# A nanobody against a Sutterellaceae FmdE domain protein

A leucine sits on a helix of the target, an oily side chain in a site otherwise rich in glutamates and arginines. The target is a formylmethanofuran dehydrogenase subunit E domain-containing protein from Sutterellaceae, and the binder is a nanobody (VHH).

Target sequence: MAEKLPLPALAETVTVLDHGVPLALTLEACRLYHGEDSIGGLALGFRLLAWALPRLSAAPLERGEIAFATAFPGPGLTDAVEMVTRARSRGMLTVLNCAPAGAPEGVYGRMYFEVSARGQVLRVMLAQGAVSEAFVRTGRLVKAGSLELAVHVRWERLKRELAQAVIAADPEKLFVPVPETCAIERFP

Starting design: QVKLEESGGGLVQAGGSLRLSCAASERLSSGEIMAWFRQAPGAEREFVAVILWSSGFTYYADSVKGRFTISRDNAKVTVYLQMNNLKREDTAVYFCAVFNEDSDVNRPSDFNYWGQGTQVTVSS

Predicted complex (target, then binder):
């Protein structure tokens, strides 16, 4: 009898303040909000914030002072951002039409992000190869409306594999800071 | 470990409707696939419909397309098969099954867990 294979446990938390009260948010909390459809992007968004927020401030930030912008507005990623920061519901989540040349192509756009608070902006892109070519190709077929069962089954597997890989990864190898001097290119 | 319990079968006149339910004993996750199969007397189990749990994508056998609808209720961890415009050829034991492997999901051998089945009988 085969056992169910859930995602690996992730003990990492993201701490923010909600009117001075510390909240230690988990990937599981984000997952309960989002559901199961875009679990890879959800894990990515959660881990991005866990990596980014301490780089903006050594002490926890108020939820209300965090803004987020991205050229990659995937449903899992943006749900993780909303769960942690409320940026979408506060009108502080922006979809960008620009990215640095090195930002990899993803299913929902260029994998480039800006996290800001207290007048500082952290510019970040994903490392090359953090998301497989197979994942991007298959996801684009699904987004384009494929009715092929095999495509959708493969997509479910690839989404689970991405989530597993993101949970296991060293965040220093996933997230690449983008210097202020790096050119940002507008999309045509 | 996943236990599946079907219900909702019974006797119905041709042209009528039935709704089958399949409740899972534990929460399903990304990559898990729920399907309905059926088996008429003396026949092999045949694929009816599938739903991919996390995305909600559905797929149907040609023989039931347009008449049957598979759906889910995440809160109850339950899958439904709404069967409309039933025909005598739909008479069978209907089985719920769960799978979480990467393969073509229209074969019974690709499913890890099965319910006990529920009888649907369509009279003329």
């Amino acid at each position: 009898m085969a056992e169910k294979l859930p995602l690996p446990a992730l003990a990492e938390t993201v701490t923010v303040l909600d009117h001075g009260v510390p909240l230690a948010l988990t990937l599981e909390a984000c997952r309960l909000y989002h559901g199961e459809d875009s679990i890879g992007g959800l894990a990515l968004g959660f881990r991005l914030l866990a990596w980014a927020l301490p780089r903006l401030s050594a002490a926890p930030l108020e939820r209300g002072e965090i803004a987020f912008a991205t050229a990659f507005p995937g449903p899992g990623l943006t749900d993780a951002v909303e769960m942690v920061t409320r940026a979408r519901s506060r009108g502080m989540l922006t979809v960008l039409n620009c990215a640095p040349a090195g930002a990899p192509e993803g299913v929902y756009g260029r994998m480039y992000f800006e996290v800001s608070a207290r007048g500082q902006v952290l510019r970040v892109m994903l490392a090359q190869g953090a998301v497989s070519e197979a994942f991007v190709r298959t996801g684009r077929l699904v987004k384009a409306g494929s009715l092929e069962l095999a495509v959708h089954v493969r997509w479910e597997r690839l989404k689970r594999e991405l989530a597993q890989a993101v949970i296991a990864a060293d965040p220093e190898k996933l997230f690449v800071p983008v210097p202020e001097t790096c050119a940002i290119e507008r999309f045509p | 470990q996943v236990k599946l319990e079907e219900s909702g079968g019974g006797l119905v006149q041709a042209g009528g409707s039935l709704r089958l339910s399949c409740a899972a004993s534990e929460r399903l996750s990304s990559g898990e696939i729920m399907a309905w199969f059926r088996q008429a007397p003396g026949a092999e189990r045949e694929f009816v419909a599938v739903i991919l749990w996390s995305s909600g994508f559905t797929y149907y056998a040609d023989s039931v397309k347009g008449r049957f609808t598979i759906s889910r209720d995440n809160a109850k961890v339950t899958v439904y098969l709404q069967m409309n415009n039933l025909k005598r050829e739909d008479t069978a034991v209907y089985f719920c099954a769960v799978f979480n492997e990467d393969s073509d999901v229209n074969r019974p051998s690709d499913f890890n867990y099965w319910g006990q089945g529920t009888q649907v009988t369509v009279s003329s």

All structures and effects described here come from computed assessments of the interface, and none from experiment. Residues are numbered sequentially along each chain, not by an antibody scheme. Each step makes substitutions in the binder and is compared with the working design, the best so far.

## Step 1

What follows from G31E and E32G in CDR1, with Y59L in CDR2?

Result: The variant ranks far lower and is set aside. Originally, binder Gly31 grazes target Glu156, Glu32 rests against target Lys4, and Tyr59 lies on target Leu149, the helix leucine. The model cannot place the variant reliably, so its new contacts are unknown. An added acid near Glu156 and a smaller side chain over Leu149 are both plausible costs.

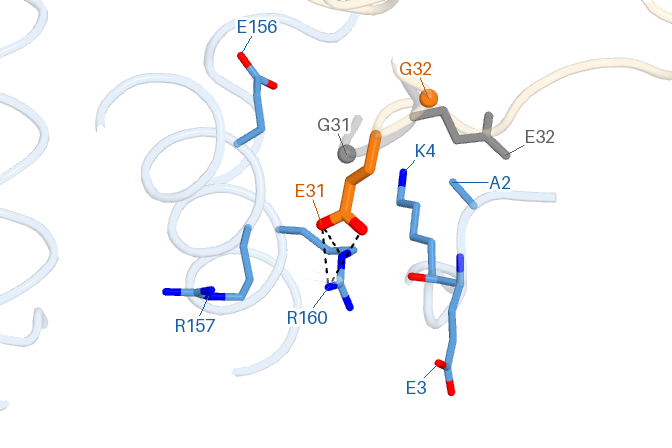
G31E and E32G near target Lys4 and Glu156, with old side chains in gray, new ones in orange and target residues in blue. The close-ups each come from a single predicted structure, whose polar contacts are dashed; some don't hold up in repeat predictions, and the text doesn't count them.

## Step 2

How does the binder fare with S30T in CDR1, and L52D and F57Y in CDR2?

Result: The predicted loss is large, and the working design stays. Binder Ser30 starts with a backbone hydrogen bond to target Glu36. Leu52 fits against target His152, Val153 and Glu156, while Phe57 covers target Leu147, Leu149 and His152. No convincing pose emerges for the variant. Aspartate at 52 is a natural suspect because it would put negative charge beside Glu156, although it is not tested alone.

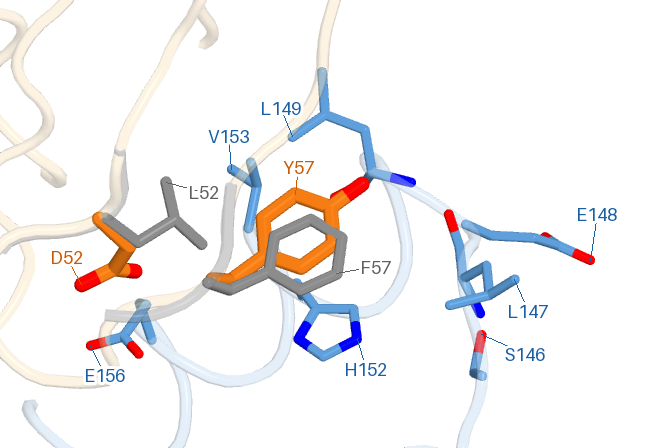
F57Y and L52D near target Leu149, His152 and Glu156, with the variant laid onto the earlier pose.

## Step 3

What is the effect of S30D, L52I and S54N?

Result: This variant is inferior by the score and is dropped. Binder Ile52 keeps leucine's contacts, but Asp30 gives up the bond to target Glu36 and only brushes target Lys4. Asn54 still leans on Glu36, yet lacks serine's hydrogen bond to target Glu156. Binder Ser55 also loses its bond to Glu156, and Arg27 its salt bridge to target Glu28. The thinner polar network probably accounts for the decline.

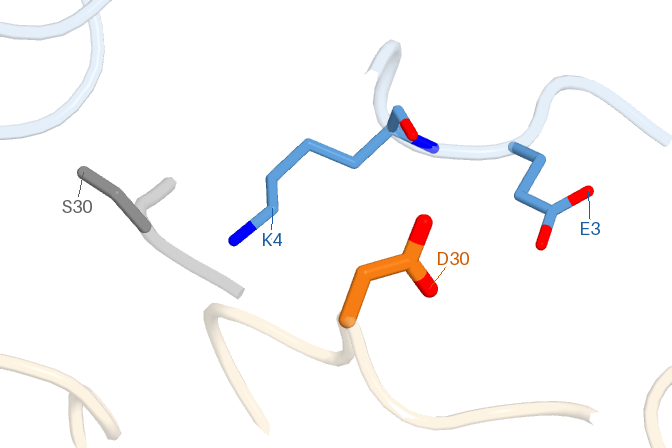
S30D near target Glu3 and Lys4, with the old binder laid onto the new pose.

## Step 4

Where do R27L, L28I and I33R, all in CDR1, leave the design?

Result: It ranks about the same, and the substitutions are not kept. Binder Arg27 has salt bridges to target Glu28 and Glu36 and a backbone bond to Lys4, none of which Leu27 retains. Ile28 loses leucine's faint contacts, while Arg33 lies on target Val153 as isoleucine does. Removing Arg27 also removes a like charge near target Arg31, which may offset the lost bridges.

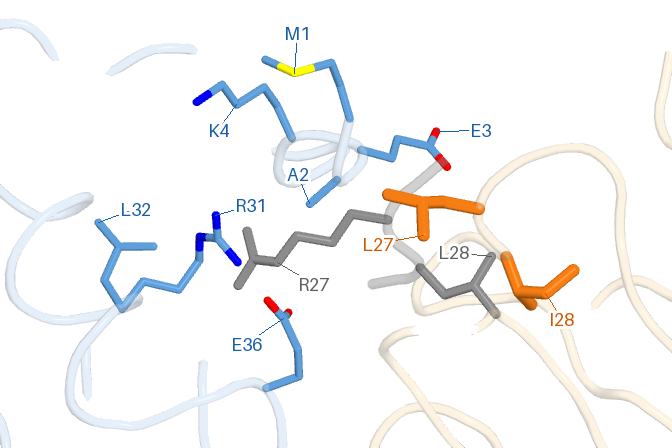
R27L and L28I near target Lys4, Arg31 and Glu36.

## Step 5

What happens with S54D in CDR2 and Y113F in CDR3?

Result: By the model, the variant is much less likely to bind, and it is discarded. Binder Ser54 sits against target Glu36 and hydrogen-bonds to Glu156, so aspartate would face acids on either side. Phenylalanine lacks the hydroxyl of binder Tyr113, a residue that bonds to the backbone of target Ala2 and Glu3. Either change could explain why the placement becomes uncertain.

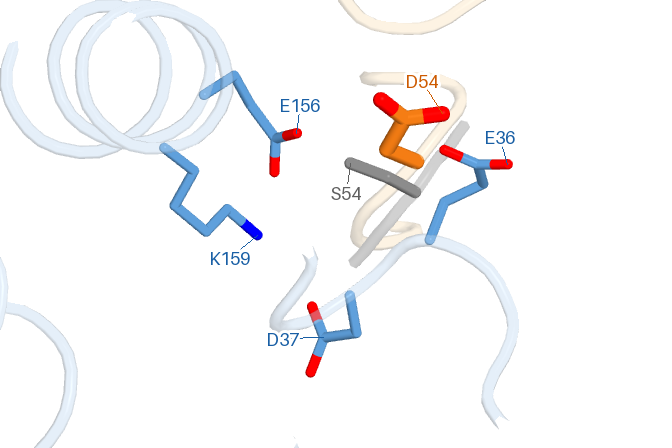
S54D near target Glu36, Asp37, Glu156 and Lys159.

## Step 6

How do E32K in CDR1 and N100G in CDR3 compare?

Result: The predicted effect is neutral, and the working design stands. Binder position 32 trades packing against target Lys4 for a glancing contact with Glu3. Gly100 loses asparagine's light touch on target Lys4 and Leu5. Binder Arg27 moves away from both target Glu28 and Arg31, so an attraction and a repulsion again vanish together, perhaps cancelling out.

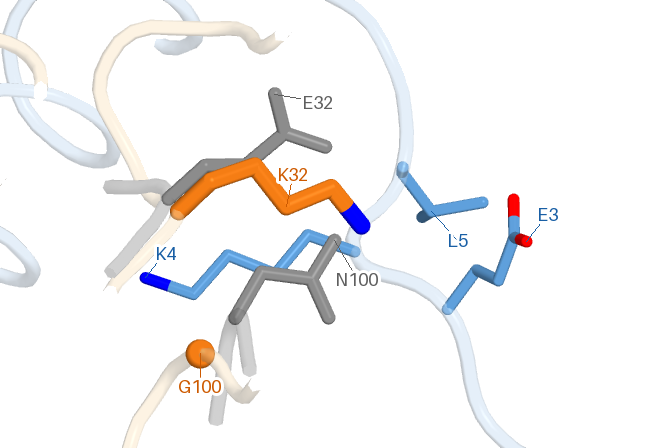
E32K and N100G near target Glu3, Lys4 and Leu5.

## Step 7

What comes of R27S and S29L in CDR1, with F57S in CDR2?

Result: The variant is far inferior by the score and is left behind. It has no dependable pose. Binder Ser29 originally makes only marginal contacts, and step 4 suggests that Arg27's salt bridges can be spared. Suspicion therefore falls on binder position 57, where serine is too small and polar to cover target Leu147, Leu149 and His152.

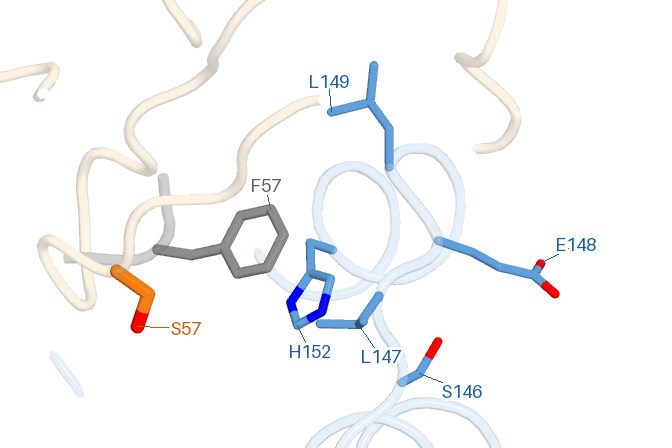
F57S near target Leu147, Leu149 and His152.

## Step 8

How does the model respond to S29F and E32R in CDR1, with E101N in CDR3?

Result: The variant ranks higher and becomes the working design. The pose shifts, leaving binder Phe29 just grazing target Glu3 and Arg32 just grazing target Leu5. Asn101 loses glutamate's slight contact with target Val153, and binder Arg27 parts from target Glu28 and Arg31. These contacts do not explain the gain. Shedding acidic side chains may suit the target's nearby glutamates, but that is conjecture.

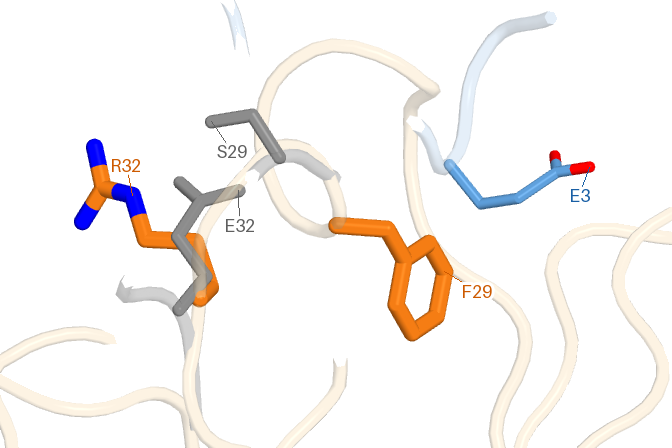
S29F and E32R near target Glu3, with the old binder laid onto the new pose.

## Step 9

What do L28F in CDR1 and D102E in CDR3 do?

Result: The rank is essentially unchanged, so neither is adopted here. Binder residue 28 makes no lasting contact in either form. In a shifted pose, the longer Glu102 reaches the target where aspartate does not, packing against Arg157 and forming a salt bridge with Arg160. An attractive new charge pair evidently does not guarantee a better design.

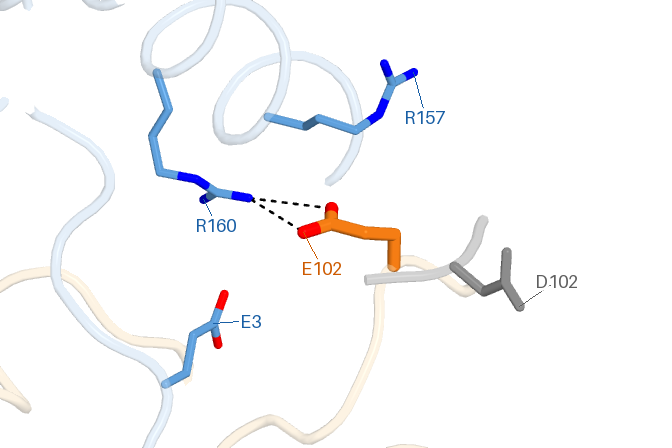
D102E near target Glu3, Arg157 and Arg160.

## Step 10

What is predicted for R32Y, Y59M and S103R, one in each CDR?

Result: The predicted effect is negative, and the variant is dropped. The pose moves, and binder Tyr32 loses arginine's faint contact with target Leu5. Met59 still lies on target Leu149, while Arg103, like serine, only skims target Val153. Binder Arg27 comes close to target Arg31 again. That repulsion may contribute, as may putting an arginine beside an arginine-rich helix.

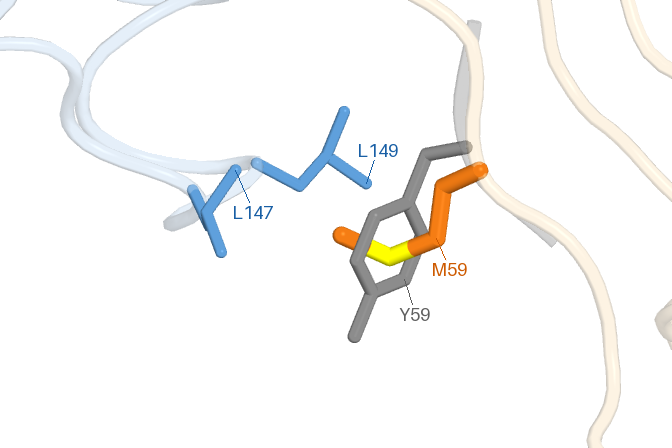
Y59M near target Leu147 and Leu149.

## Step 11

How does CDR3 fare with D102E, S103E and N106L?

Result: There is a predicted gain, and all three substitutions are carried forward. Binder Leu106 settles on target Leu149 and Val153, where asparagine has no stable contact. With the pose shifted, Glu102 forms a salt bridge to target Lys4, while Glu103 only skims Val153. Binder Asp104 now packs and pairs with target Arg154, and Asn101 gains a backbone bond to target Arg160. Extra nonpolar cover and better charge matching both seem helpful, though their shares cannot be separated.

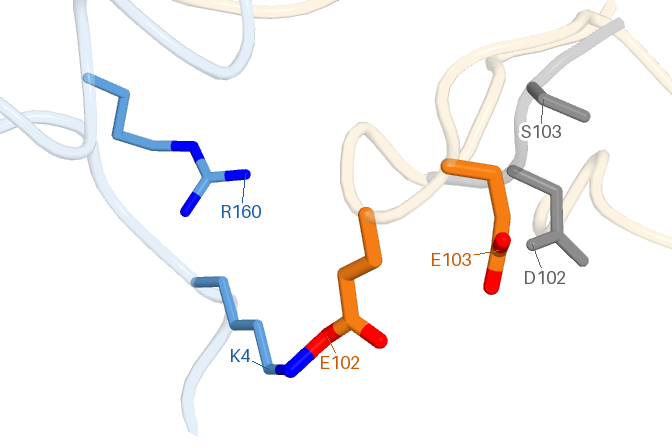
D102E and S103E near target Lys4 and Arg160, with the old binder laid onto the new pose.

## Step 12

What results from G31R, Y59R and F99M, spread across the CDRs?

Result: The variant ranks far lower and is not kept. Binder Arg31 reaches target Leu5, which glycine does not, Arg59 stays on target Leu149, and Met99 loses a light contact with target Val153. The pose changes, and binder Glu102 engages target Arg157 and Arg160. Meanwhile, binder Leu52 loses packing with target Glu156, Asp104 loses packing with Arg154, and Asn101 loses its bond to Arg160. The new contacts apparently do not repay this looser fit along the helix.

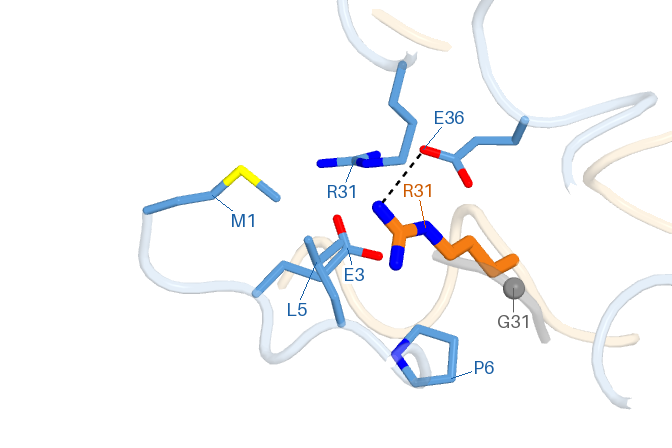
G31R near target Glu3, Leu5, Arg31 and Glu36.

## Step 13

Where does the design stand after G31V, F57Q and Y113K?

Result: The predicted effect is strongly negative, and the working design remains. The model finds no trustworthy arrangement. Glutamine replaces the ring of binder Phe57 over target Leu147, Leu149 and His152, and lysine replaces Tyr113, which packs against and bonds to target Glu3. Binder Gly31 has no firm contact to lose, but valine could restrict the loop's backbone. Any of the three might be responsible.

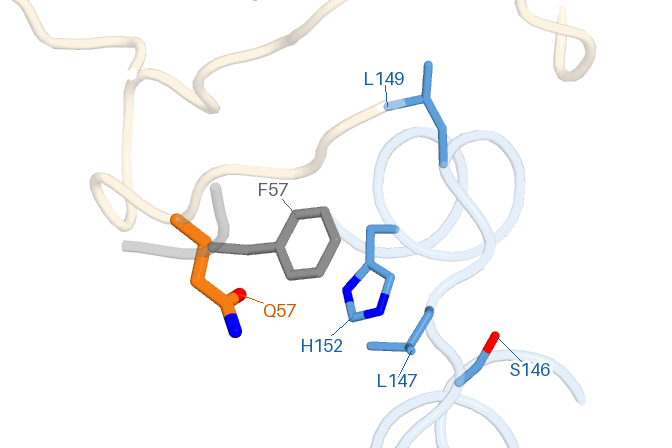
F57Q near target Leu147, Leu149 and His152.

## Step 14

What do L28F and M34I in CDR1 bring?

Result: The variant is superior by the score and becomes the working design. Neither position holds a contact with the target, before or after. Binder Arg27 regains its salt bridge to target Glu28, along with its closeness to Arg31. The effect may be indirect, through the shape of CDR1. L28F also appears in the neutral step 9, but the differing backgrounds prevent crediting M34I alone.

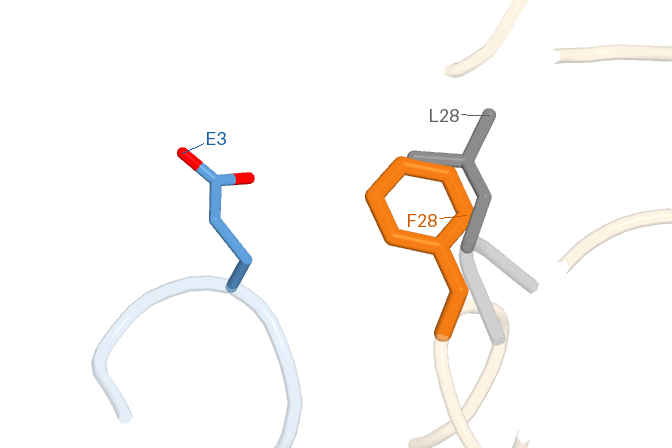
L28F near target Glu3.

## Step 15

What is the outcome of I33V in CDR1 and E103F in CDR3?

Result: By the model, this variant is less likely to bind, and it is set aside. The shorter binder Val33 no longer rests on target Val153. Phe103 only brushes Val153 and loses glutamate's slight contact with target Arg157. Reach may matter at 33, since both isoleucine and arginine span the gap, and the lost negative charge at 103 may also count.

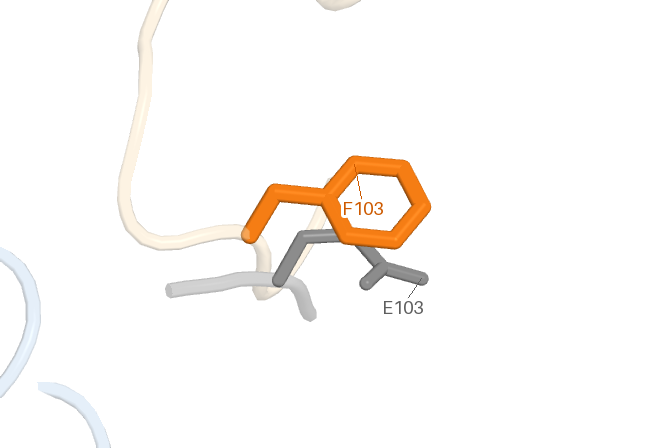
E103F, with no target residue close enough to be drawn.

## Step 16

How do Y59W in CDR2 and L106G in CDR3 perform?

Result: The predicted loss is large, and both are rejected. Binder Trp59 still lies on target Leu149, but Gly106 has no side chain to cover Leu149 and Val153. Binder Arg32 loses a hydrogen bond to the backbone of target Glu3, while Tyr113 gains one to that of target Met1. The uncovered patch is a likely cause, consistent with step 11, though tryptophan may share the blame.

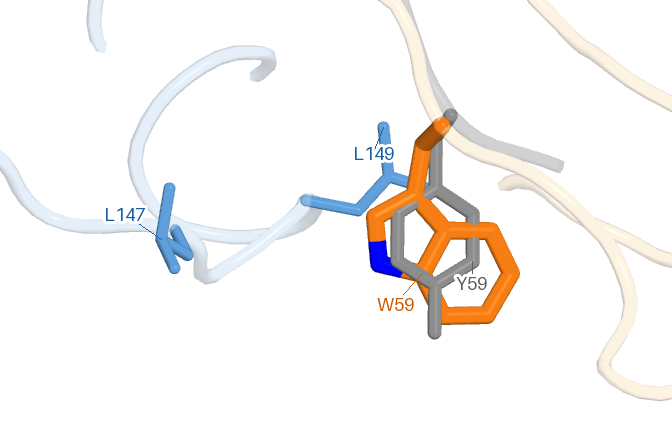
Y59W near target Leu147 and Leu149.

## The final design

The best design comes from step 14 and carries L28F, S29F, E32R, M34I, E101N, D102E, S103E and N106L. It ranks far higher than the start, and its predicted interface is moderately confident.

Final sequence: QVKLEESGGGLVQAGGSLRLSCAASERFFSGRIIAWFRQAPGAEREFVAVILWSSGFTYYADSVKGRFTISRDNAKVTVYLQMNNLKREDTAVYFCAVFNNEEDVLRPSDFNYWGQGTQVTVSS

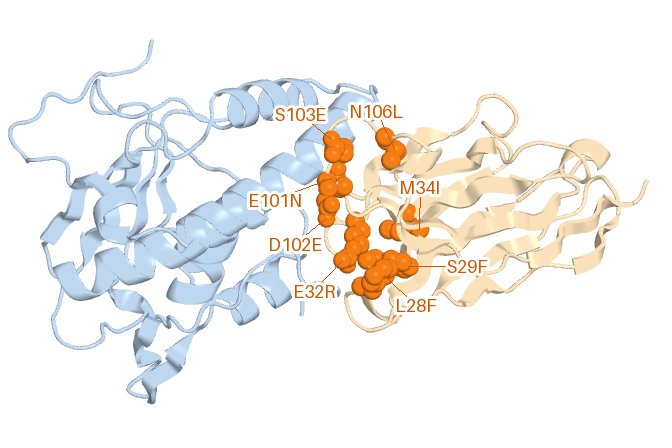
The final complex, with the target in pale blue, the binder in pale orange and side chains that differ from the start as orange spheres.

## What this target wants from a binder

The predictions favor broad nonpolar cover over target Leu147, Leu149, His152 and Val153. Binder Ile33, Val50, Leu52, Phe57, Tyr59 and Leu106 provide it. Every variant replacing Phe57 or Tyr59 ranks lower, though always in company with other substitutions.

Around this patch, the model prefers small hydroxyl side chains at binder positions 30, 54 and 55, facing target Glu36 and Glu156. Toward the basic part of the helix it favors polar and acidic CDR3 residues. Binder Asp104 pairs with target Arg154 and Arg157, while Asn100 and Asn101 make backbone bonds to Arg160. In CDR1, binder Arg32 bonds to the backbone of target Glu3, and Arg27's salt bridge to target Glu28 appears optional.

On these predictions, avoid acids at binder positions 30, 52 and 54, smaller side chains at 33 and 106, polar replacements for Phe57, and changes to Gly31 or Tyr113. An added salt bridge is worth judging by whether the fit along the helix survives it.